# Reshaping a minibinder against a DUF433 protein

The target, a DUF433 domain-containing protein from Halobacteria: MAQQSSRIVREVHDEPHIEGSRITVRHIYERVHGRGLRPETVAERHNLDIADVYHALAYYHDHPEEMQEVEAQREKAIESAREKTTISPPDE

The starting binder, 65 residues long: SLIRRILRKEIEEYPSPEYLRRFARDFAKNILKSPLVSKGTAIEIAEDILEIAEEVIAEWEKENQ

Predicted structure:
């Protein structure tokens, strides 16, 4: 937690993010668990306190339904964009 | 991941790093215009597309050297 008990908000994004940063809970989770980066590395790259990184990881775990909705909405956007990119010919 | 699966299919169909980079840029461009997610989420997805494309290209080049 940055200053108080809660540092996870939905003020700047349509999904949970660290208060005062545009870095989302999902982004932190993906970098640590998807890409295998150490939490310390993620904190350094984003100029975050390590406590905030662990808070975001805990939030992801503690709010599975919310994070599932975040992941599903992300997938919808990816599939929609893929459809618009379907015809990218190799040459020409 | 969904992005990786999409990008692997593309380089398997046309095995050219240059093609995949162009596809990834267009894909990322389309994500940035998406009305389905916030701008912050769109930027994050676009960055993932470009990063994963380079990972797929590097893997492909190792296999084909």
């Amino acid at each position: 937690m940055a200053q108080q008990s809660s540092r996870i908000v939905r003020e700047v994004h349509d999904e949970p993010h660290i208060e005062g940063s545009r870095i989302t809970v999902r982004h932190i989770y993906e970098r640590v668990h998807g890409r295998g980066l150490r939490p310390e590395t993620v904190a350094e790259r984003h100029n975050l306190d390590i406590a905030d990184v662990y808070h975001a990881l805990a939030y992801y775990h503690d709010h599975p339904e919310e994070m599932q909705e975040v992941e599903a909405q992300r997938e919808k956007a990816i599939e929609s964009a893929r459809e618009k990119t379907t015809i990218s010919p190799p040459d020409e | 991941s969904l992005i990786r699966r999409i990008l692997r299919k593309e380089i398997e169909e046309y095995p050219s790093p240059e093609y995949l980079r162009r596809f990834a840029r267009d894909f990322a461009k389309n994500i940035l215009k998406s009305p389905l997610v916030s701008k912050g989420t769109a930027i994050e997805i676009a960055e993932d597309i470009l990063e994963i494309a380079e990972e797929v290209i590097a893997e492909w080049e190792k296999e084909n050297q």

The binder's three helices met a target helix bearing Ala77, Ile78 and Ala81, the tail beyond it (Thr85 to Pro90), and a patch rich in arginine (Arg26, Arg31, Arg35, Arg74) with neighbouring loops. All structures and binding outcomes were computed, not measured. Each mutant was made from the best binder so far, called the template.

## 1. Phe27 to Leu, Val56 to Thr

Phe27 lay against target Ile78, Ala81 and Arg82; Val56 had no lasting contact. Predicted interaction was essentially unaffected, and the template stayed. Leu27 exchanged target Ile78 for Thr85, apparently an even trade.

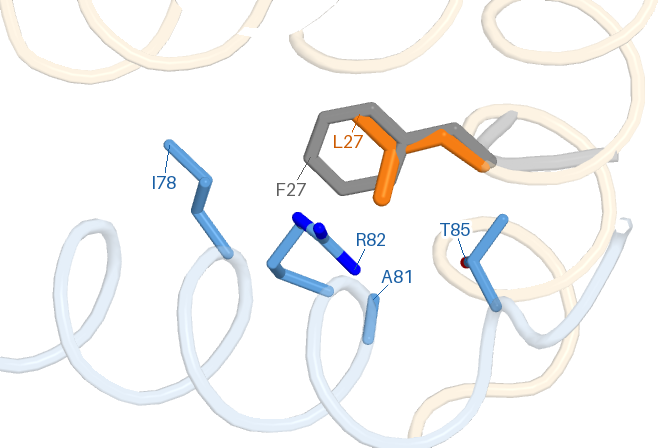
Phe27 to Leu, with the old side chain gray, the new one orange, and target Ile78, Ala81, Arg82 and Thr85 blue. Here and below, any dashes link polar atoms that lie close in one sampled model; the text counts only contacts that most of the models share.

## 2. Ile3 to Leu, Arg22 to Lys, Glu44 to Phe

Ile3 touched target Ile78, while binder Arg22 had no steady partner. Glu44 hydrogen-bonded to target Thr24, paired with Arg26 and touched His27. The model expected improved binding, and this mutant became the template. Leu3 kept the old contact and Lys22 stayed free. Phe44 rested on target Ile23 and His27, suggesting that nonpolar packing suited this spot, although no mutation was isolated.

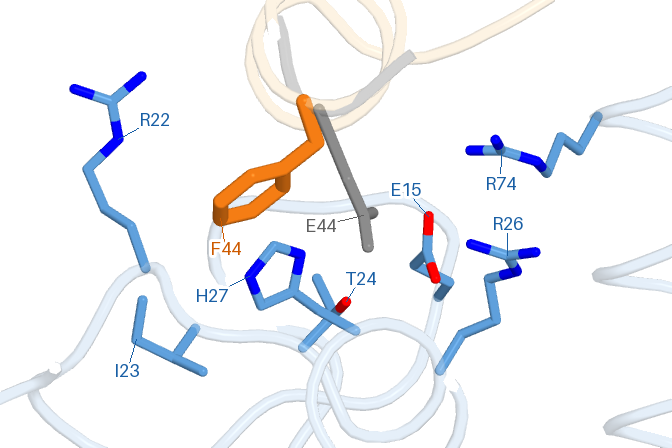
Glu44 to Phe, near target Ile23, Thr24, Arg26 and His27.

## 3. Leu2 to Phe, Asn30 to Ile, Asp48 to Pro

Leu2 touched target Glu75, Ile78 and Glu79. Asn30 hydrogen-bonded to target Lys84 and Thr85, and Asp48 formed salt bridges with target Arg31 and Arg74. Modelled binding dropped. Phe2 kept its partners, but the hydrogen bonds and salt bridges vanished, a likely cause. Proline may also have distorted the binder's third helix.

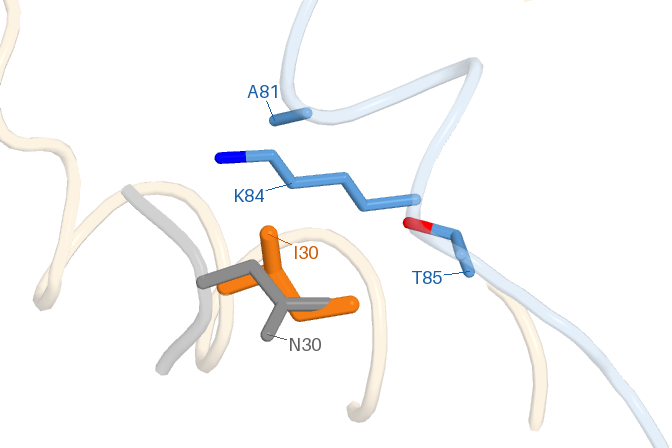
Asn30 to Ile, near target Ala81, Lys84 and Thr85.

## 4. Leu3 to Ile, Phe44 to Met

Leu3 contacted target Ile78, and Phe44 covered target Ile23 and His27. In the prediction this pair roughly matched the template, which was retained. Both replacements preserved those contacts and Met44 added target Thr24, so an aromatic ring seemed dispensable there.

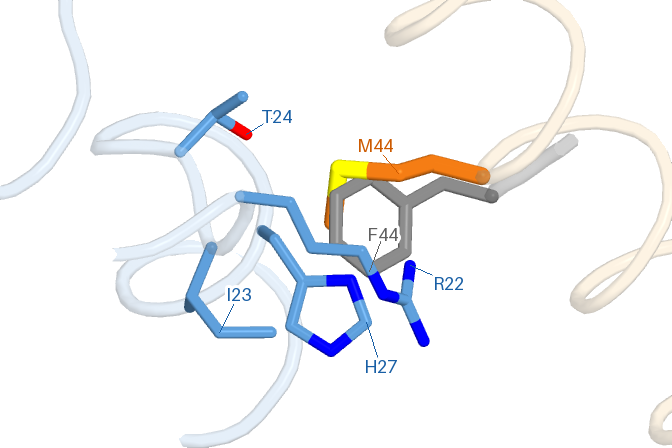
Phe44 to Met, near target Ile23, Thr24 and His27.

## 5. Ile6 to Arg, Ile31 to Val, Glu55 to Lys

Ile6 touched target Arg82, Ile31 met target Ile78 and Ala81, and Glu55 paired with target Arg35. The mutant was predicted to bind about as strongly and was not adopted. Arg6 lost contact, Val31 kept only target Ala81, and Lys55 faced a like charge. The contacts did not explain this tolerance.

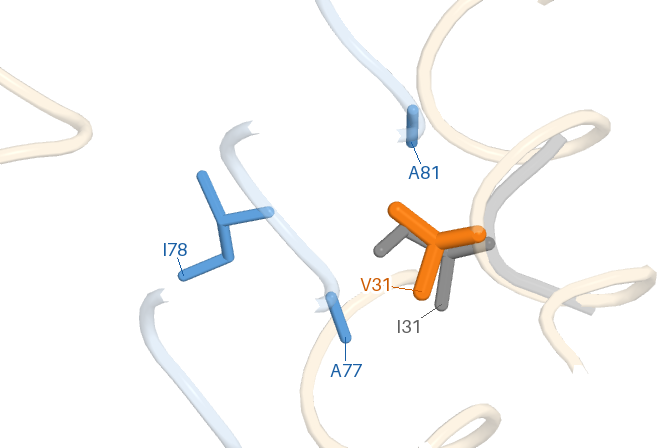
Ile31 to Val, near target Ala77, Ile78 and Ala81.

## 6. Phe27 to Leu, Phe44 to Ser, Ala58 to Lys

Phe27 touched target Ala81 and Arg82, Phe44 covered target Ile23 and His27, and Ala58 had no steady partner. Interaction was predicted to be disfavoured. Leu27 added target Thr85, Lys58 stayed free, and Ser44 only grazed target His27 and Arg74. Since Leu27 had been tolerated earlier, lost packing at position 44 was the likeliest cause.

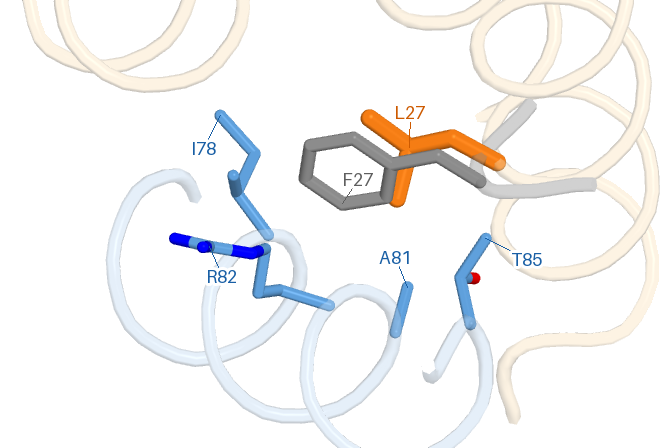
Phe27 to Leu, near target Ala81, Arg82 and Thr85.

## 7. Phe27 to Leu, Gly40 to Arg

Phe27 lay on target Ala81 and Arg82, while Gly40 scarcely reached target His13 and Arg22. The model expected greatly improved binding, and both mutations entered the template. Leu27 again added target Thr85. Arg40 reached into the target's loops, forming a salt bridge with Asp14, lying against Thr24, and hydrogen-bonding to His17 and the backbone of Ser21 and Arg22. Leu27 had brought no evident gain before, so arginine's long reach and hydrogen-donating guanidinium group probably made the difference.

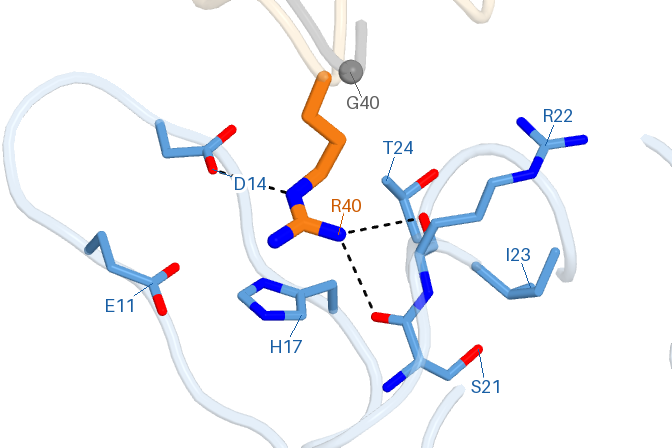
Gly40 to Arg, near target Asp14, His17, Ser21, Arg22 and Thr24.

## 8. Lys22 to Trp, Arg40 to Phe

Lys22 now touched target Ile87, and Arg40 held its network around target Asp14. Modelled binding dropped sharply. Trp22 lay along target Ser88 to Pro90, and Phe40 against target His13 and Arg22. A phenyl ring offers neither charge nor hydrogen-bond donors, and the new packing apparently could not compensate.

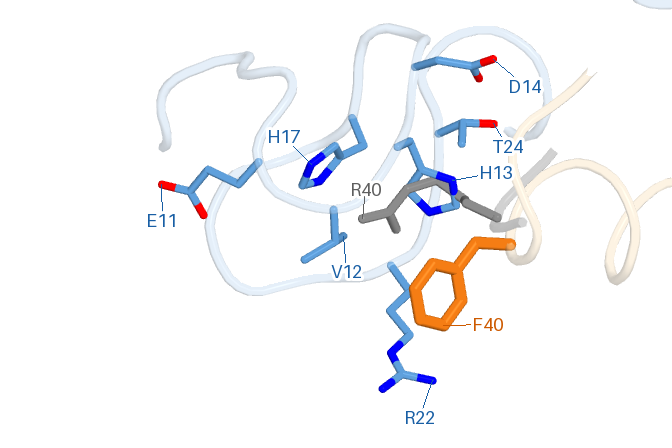
Arg40 to Phe, near target His13, Asp14, His17 and Arg22.

## 9. Tyr19 to Val, Arg40 to Ser

Tyr19 covered target Ile87, Pro89 and Pro90, while Arg40 engaged the target's loops. In the prediction this mutant fell far short of the template. Val19 retained only target Ile87, and Ser40 brushed target Val12. Both seemed too short to replace their predecessors.

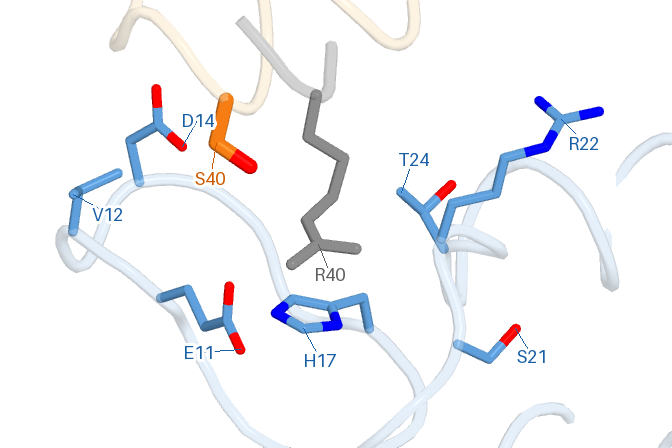
Arg40 to Ser, near target Val12, Asp14 and His17.

## 10. Tyr19 to Phe, Phe23 to Leu, Asp26 to Asn

Tyr19 lay on the target's tail, whose Thr85 and Ile87 were touched by binder Phe23 and, faintly, Asp26. The mutant was predicted to bind less strongly. Phe19 added target Ser88, Leu23 lost target Thr85, and Asn26 remained marginal. Reduced packing at position 23 was plausible as a cause, but was not isolated.

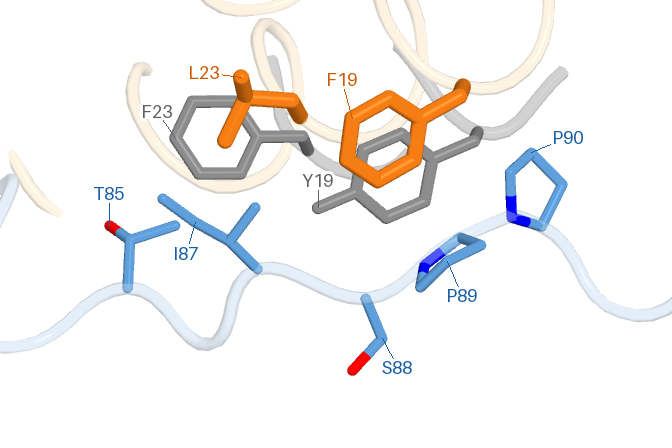
Tyr19 to Phe and Phe23 to Leu, near target Thr85, Ile87, Pro89 and Pro90.

## 11. Leu2 to Phe, Phe23 to Gly

Leu2 met target Glu75, Ile78 and Glu79; Phe23 met target Thr85 and Ile87. Predicted interaction was disfavoured. Phe2 kept its partners, but Gly23 hardly reached the tail, and binder Tyr19 lost target Pro90. Removing the ring probably loosened this packing, although Phe2 could also have contributed.

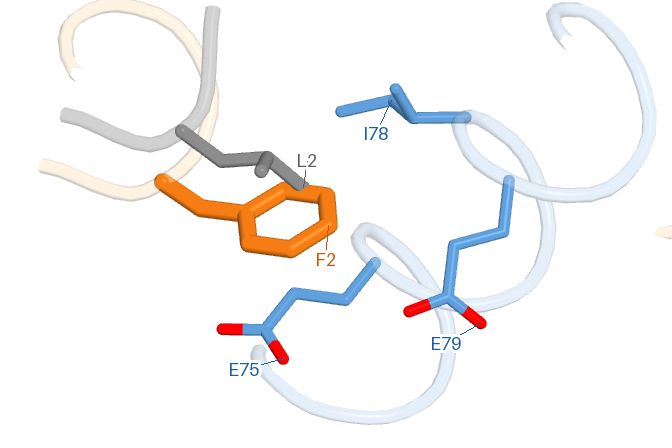
Leu2 to Phe, near target Glu75, Ile78 and Glu79.

## 12. Leu2 to Ile, Ser34 to Arg, Glu47 to Asp

Leu2 lay on the target helix, Ser34 grazed target Ala77, and Glu47 paired with target Arg22. The model expected greatly diminished binding. Ile2 preserved its contacts, but Arg34 pressed against the positive target Lys84, and the shorter Asp47 lost the salt bridge. Repulsion and lost pairing may both have mattered.

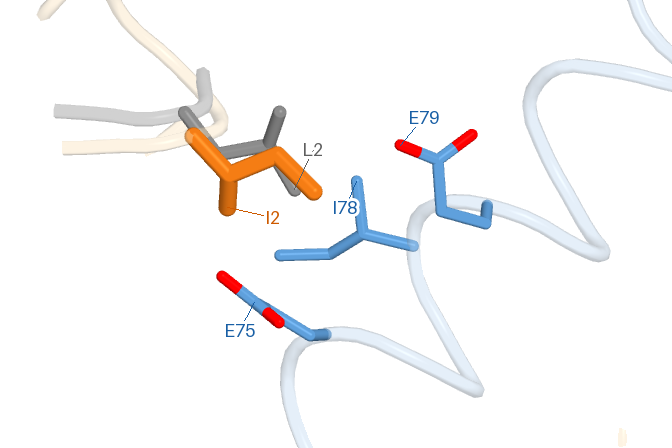
Leu2 to Ile, near target Glu75, Ile78 and Glu79.

## 13. Tyr19 to Trp, Leu27 to Phe, Arg40 to Gly

Tyr19 covered the target's tail, Leu27 touched target Ala81, Arg82 and Thr85, and Arg40 engaged the target's loops. Modelled binding fell. Trp19 traded target Pro90 for Ser88, Phe27 lost target Thr85, and Gly40 merely brushed target His13. Undoing the mutations of mutant 7 probably explained the decline.

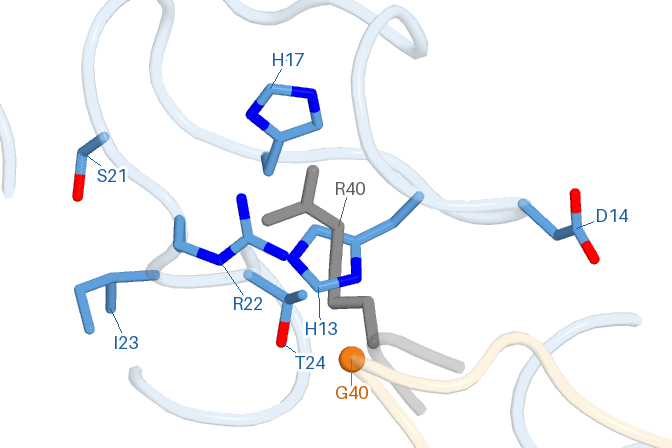
Arg40 to Gly, near target His13, Asp14 and His17.

## 14. Leu3 to Ile, Asp26 to Glu, Phe44 to Glu

Leu3 touched target Ile78, Asp26 skimmed the tail, and Phe44 covered target Arg22, Ile23, Thr24 and His27. This set underperformed the template in the prediction. Ile3 and Glu26 changed few contacts. Glu44 gained salt bridges to target Arg26 and Arg74, but left target Ile23 and approached the negative target Glu15. Those costs apparently outweighed the new ion pairs.

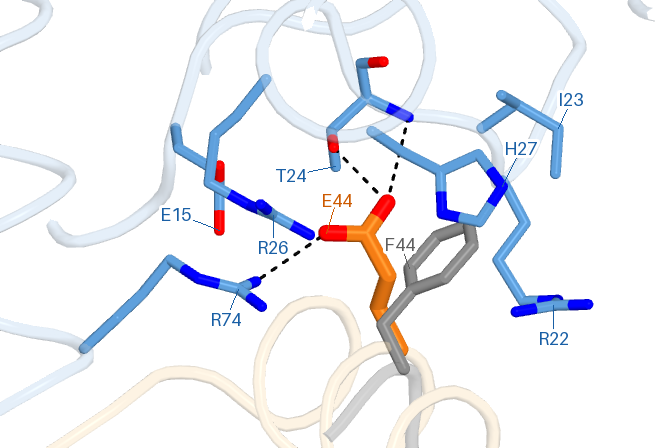
Phe44 to Glu, near target Glu15, Ile23, Arg26 and Arg74.

## 15. Arg40 to Lys, Ile45 to Val

Arg40 paired with target Asp14 within its network, and Ile45 touched target Arg74 and Ile78. The mutant was predicted to bind much less strongly. Lys40 lay on target Val12, His13 and Arg22 without arginine's polar bonds, and Val45 lost target Arg74. Positive charge alone seemed insufficient at position 40, though valine may have shared the blame.

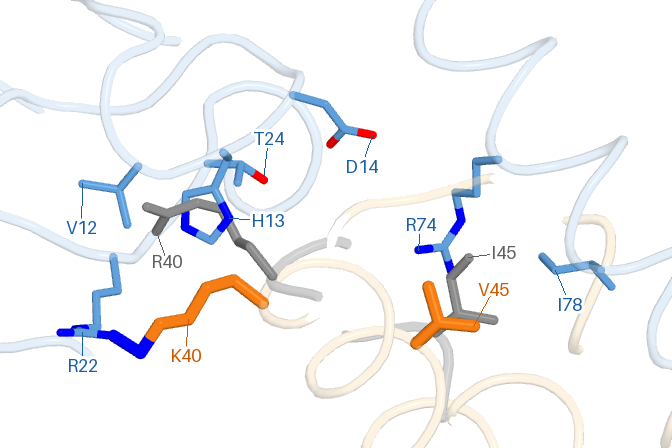
Arg40 to Lys and Ile45 to Val, near target His13, Asp14, Arg74 and Ile78.

## 16. Phe44 to Lys, Ile45 to Trp

Phe44 covered the patch around target Ile23, and Ile45 met target Arg74 and Ile78. Interaction was predicted to be strongly disfavoured. Lys44 hydrogen-bonded to the backbone of target Arg22 but sat near its positive charge. Trp45 left target Ile78 for Glu15, Gln73 and Ala77, and binder Arg40 lost its salt bridge. Bulk and repulsion probably disturbed the fit.

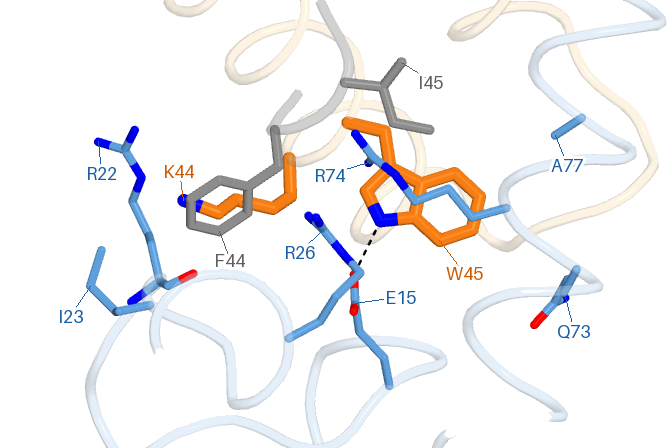
Phe44 to Lys and Ile45 to Trp, near target Glu15, Arg22, Gln73 and Arg74.

## 17. Ile6 to Tyr, Asp48 to Tyr

Ile6 touched target Arg82, and Asp48 paired with target Arg31 and Arg74. The model expected much weaker binding. Tyr6 added target Ile78, which binder Leu2 lost, while Tyr48 hydrogen-bonded to target Glu30. Removing an acid from among the arginines was the likeliest cause.

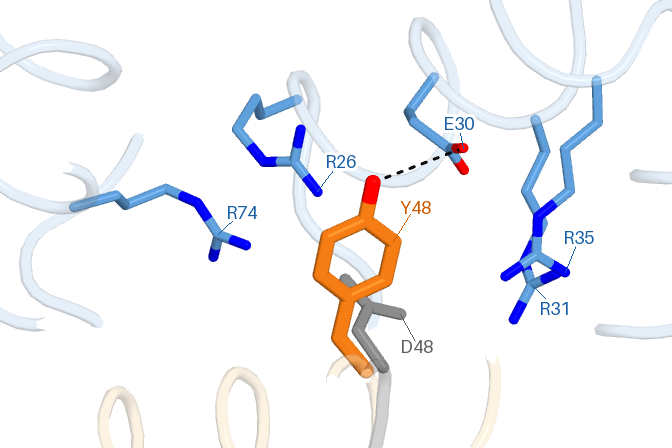
Asp48 to Tyr, near target Glu30, Arg31 and Arg74.

## What the predictions favoured

Mutant 7 was the best design, with a confidently modelled interface and far better predicted binding than the start. It carried Ile3 to Leu, Arg22 to Lys, Phe27 to Leu, Gly40 to Arg and Glu44 to Phe.

Its sequence: SLLRRILRKEIEEYPSPEYLRKFARDLAKNILKSPLVSKRTAIFIAEDILEIAEEVIAEWEKENQ

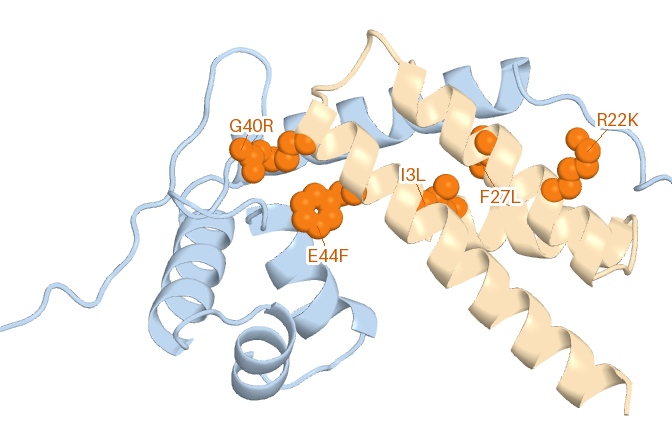
The final complex, with the target pale blue, the binder pale orange, and side chains that differ from the start as orange spheres.

Because mutations came in groups, each positional preference was an inference. Most clearly, the predictions favoured arginine at binder position 40, bonded to target Asp14 and the nearby loops. Further along that helix they favoured a sizeable nonpolar residue at 44 (Phe or Met), isoleucine at 45, and the acids Glu47 and Asp48 facing target arginines. Aromatic residues at binder positions 19 and 23 suited the target's tail, while position 27 accepted Leu or Phe.

The changes to avoid, by these predictions, were replacing binder Arg40, even with lysine, putting small or charged residues at 44, resizing 45, shrinking 19 or 23, removing the acid at 48, and placing positive charge beside target Lys84.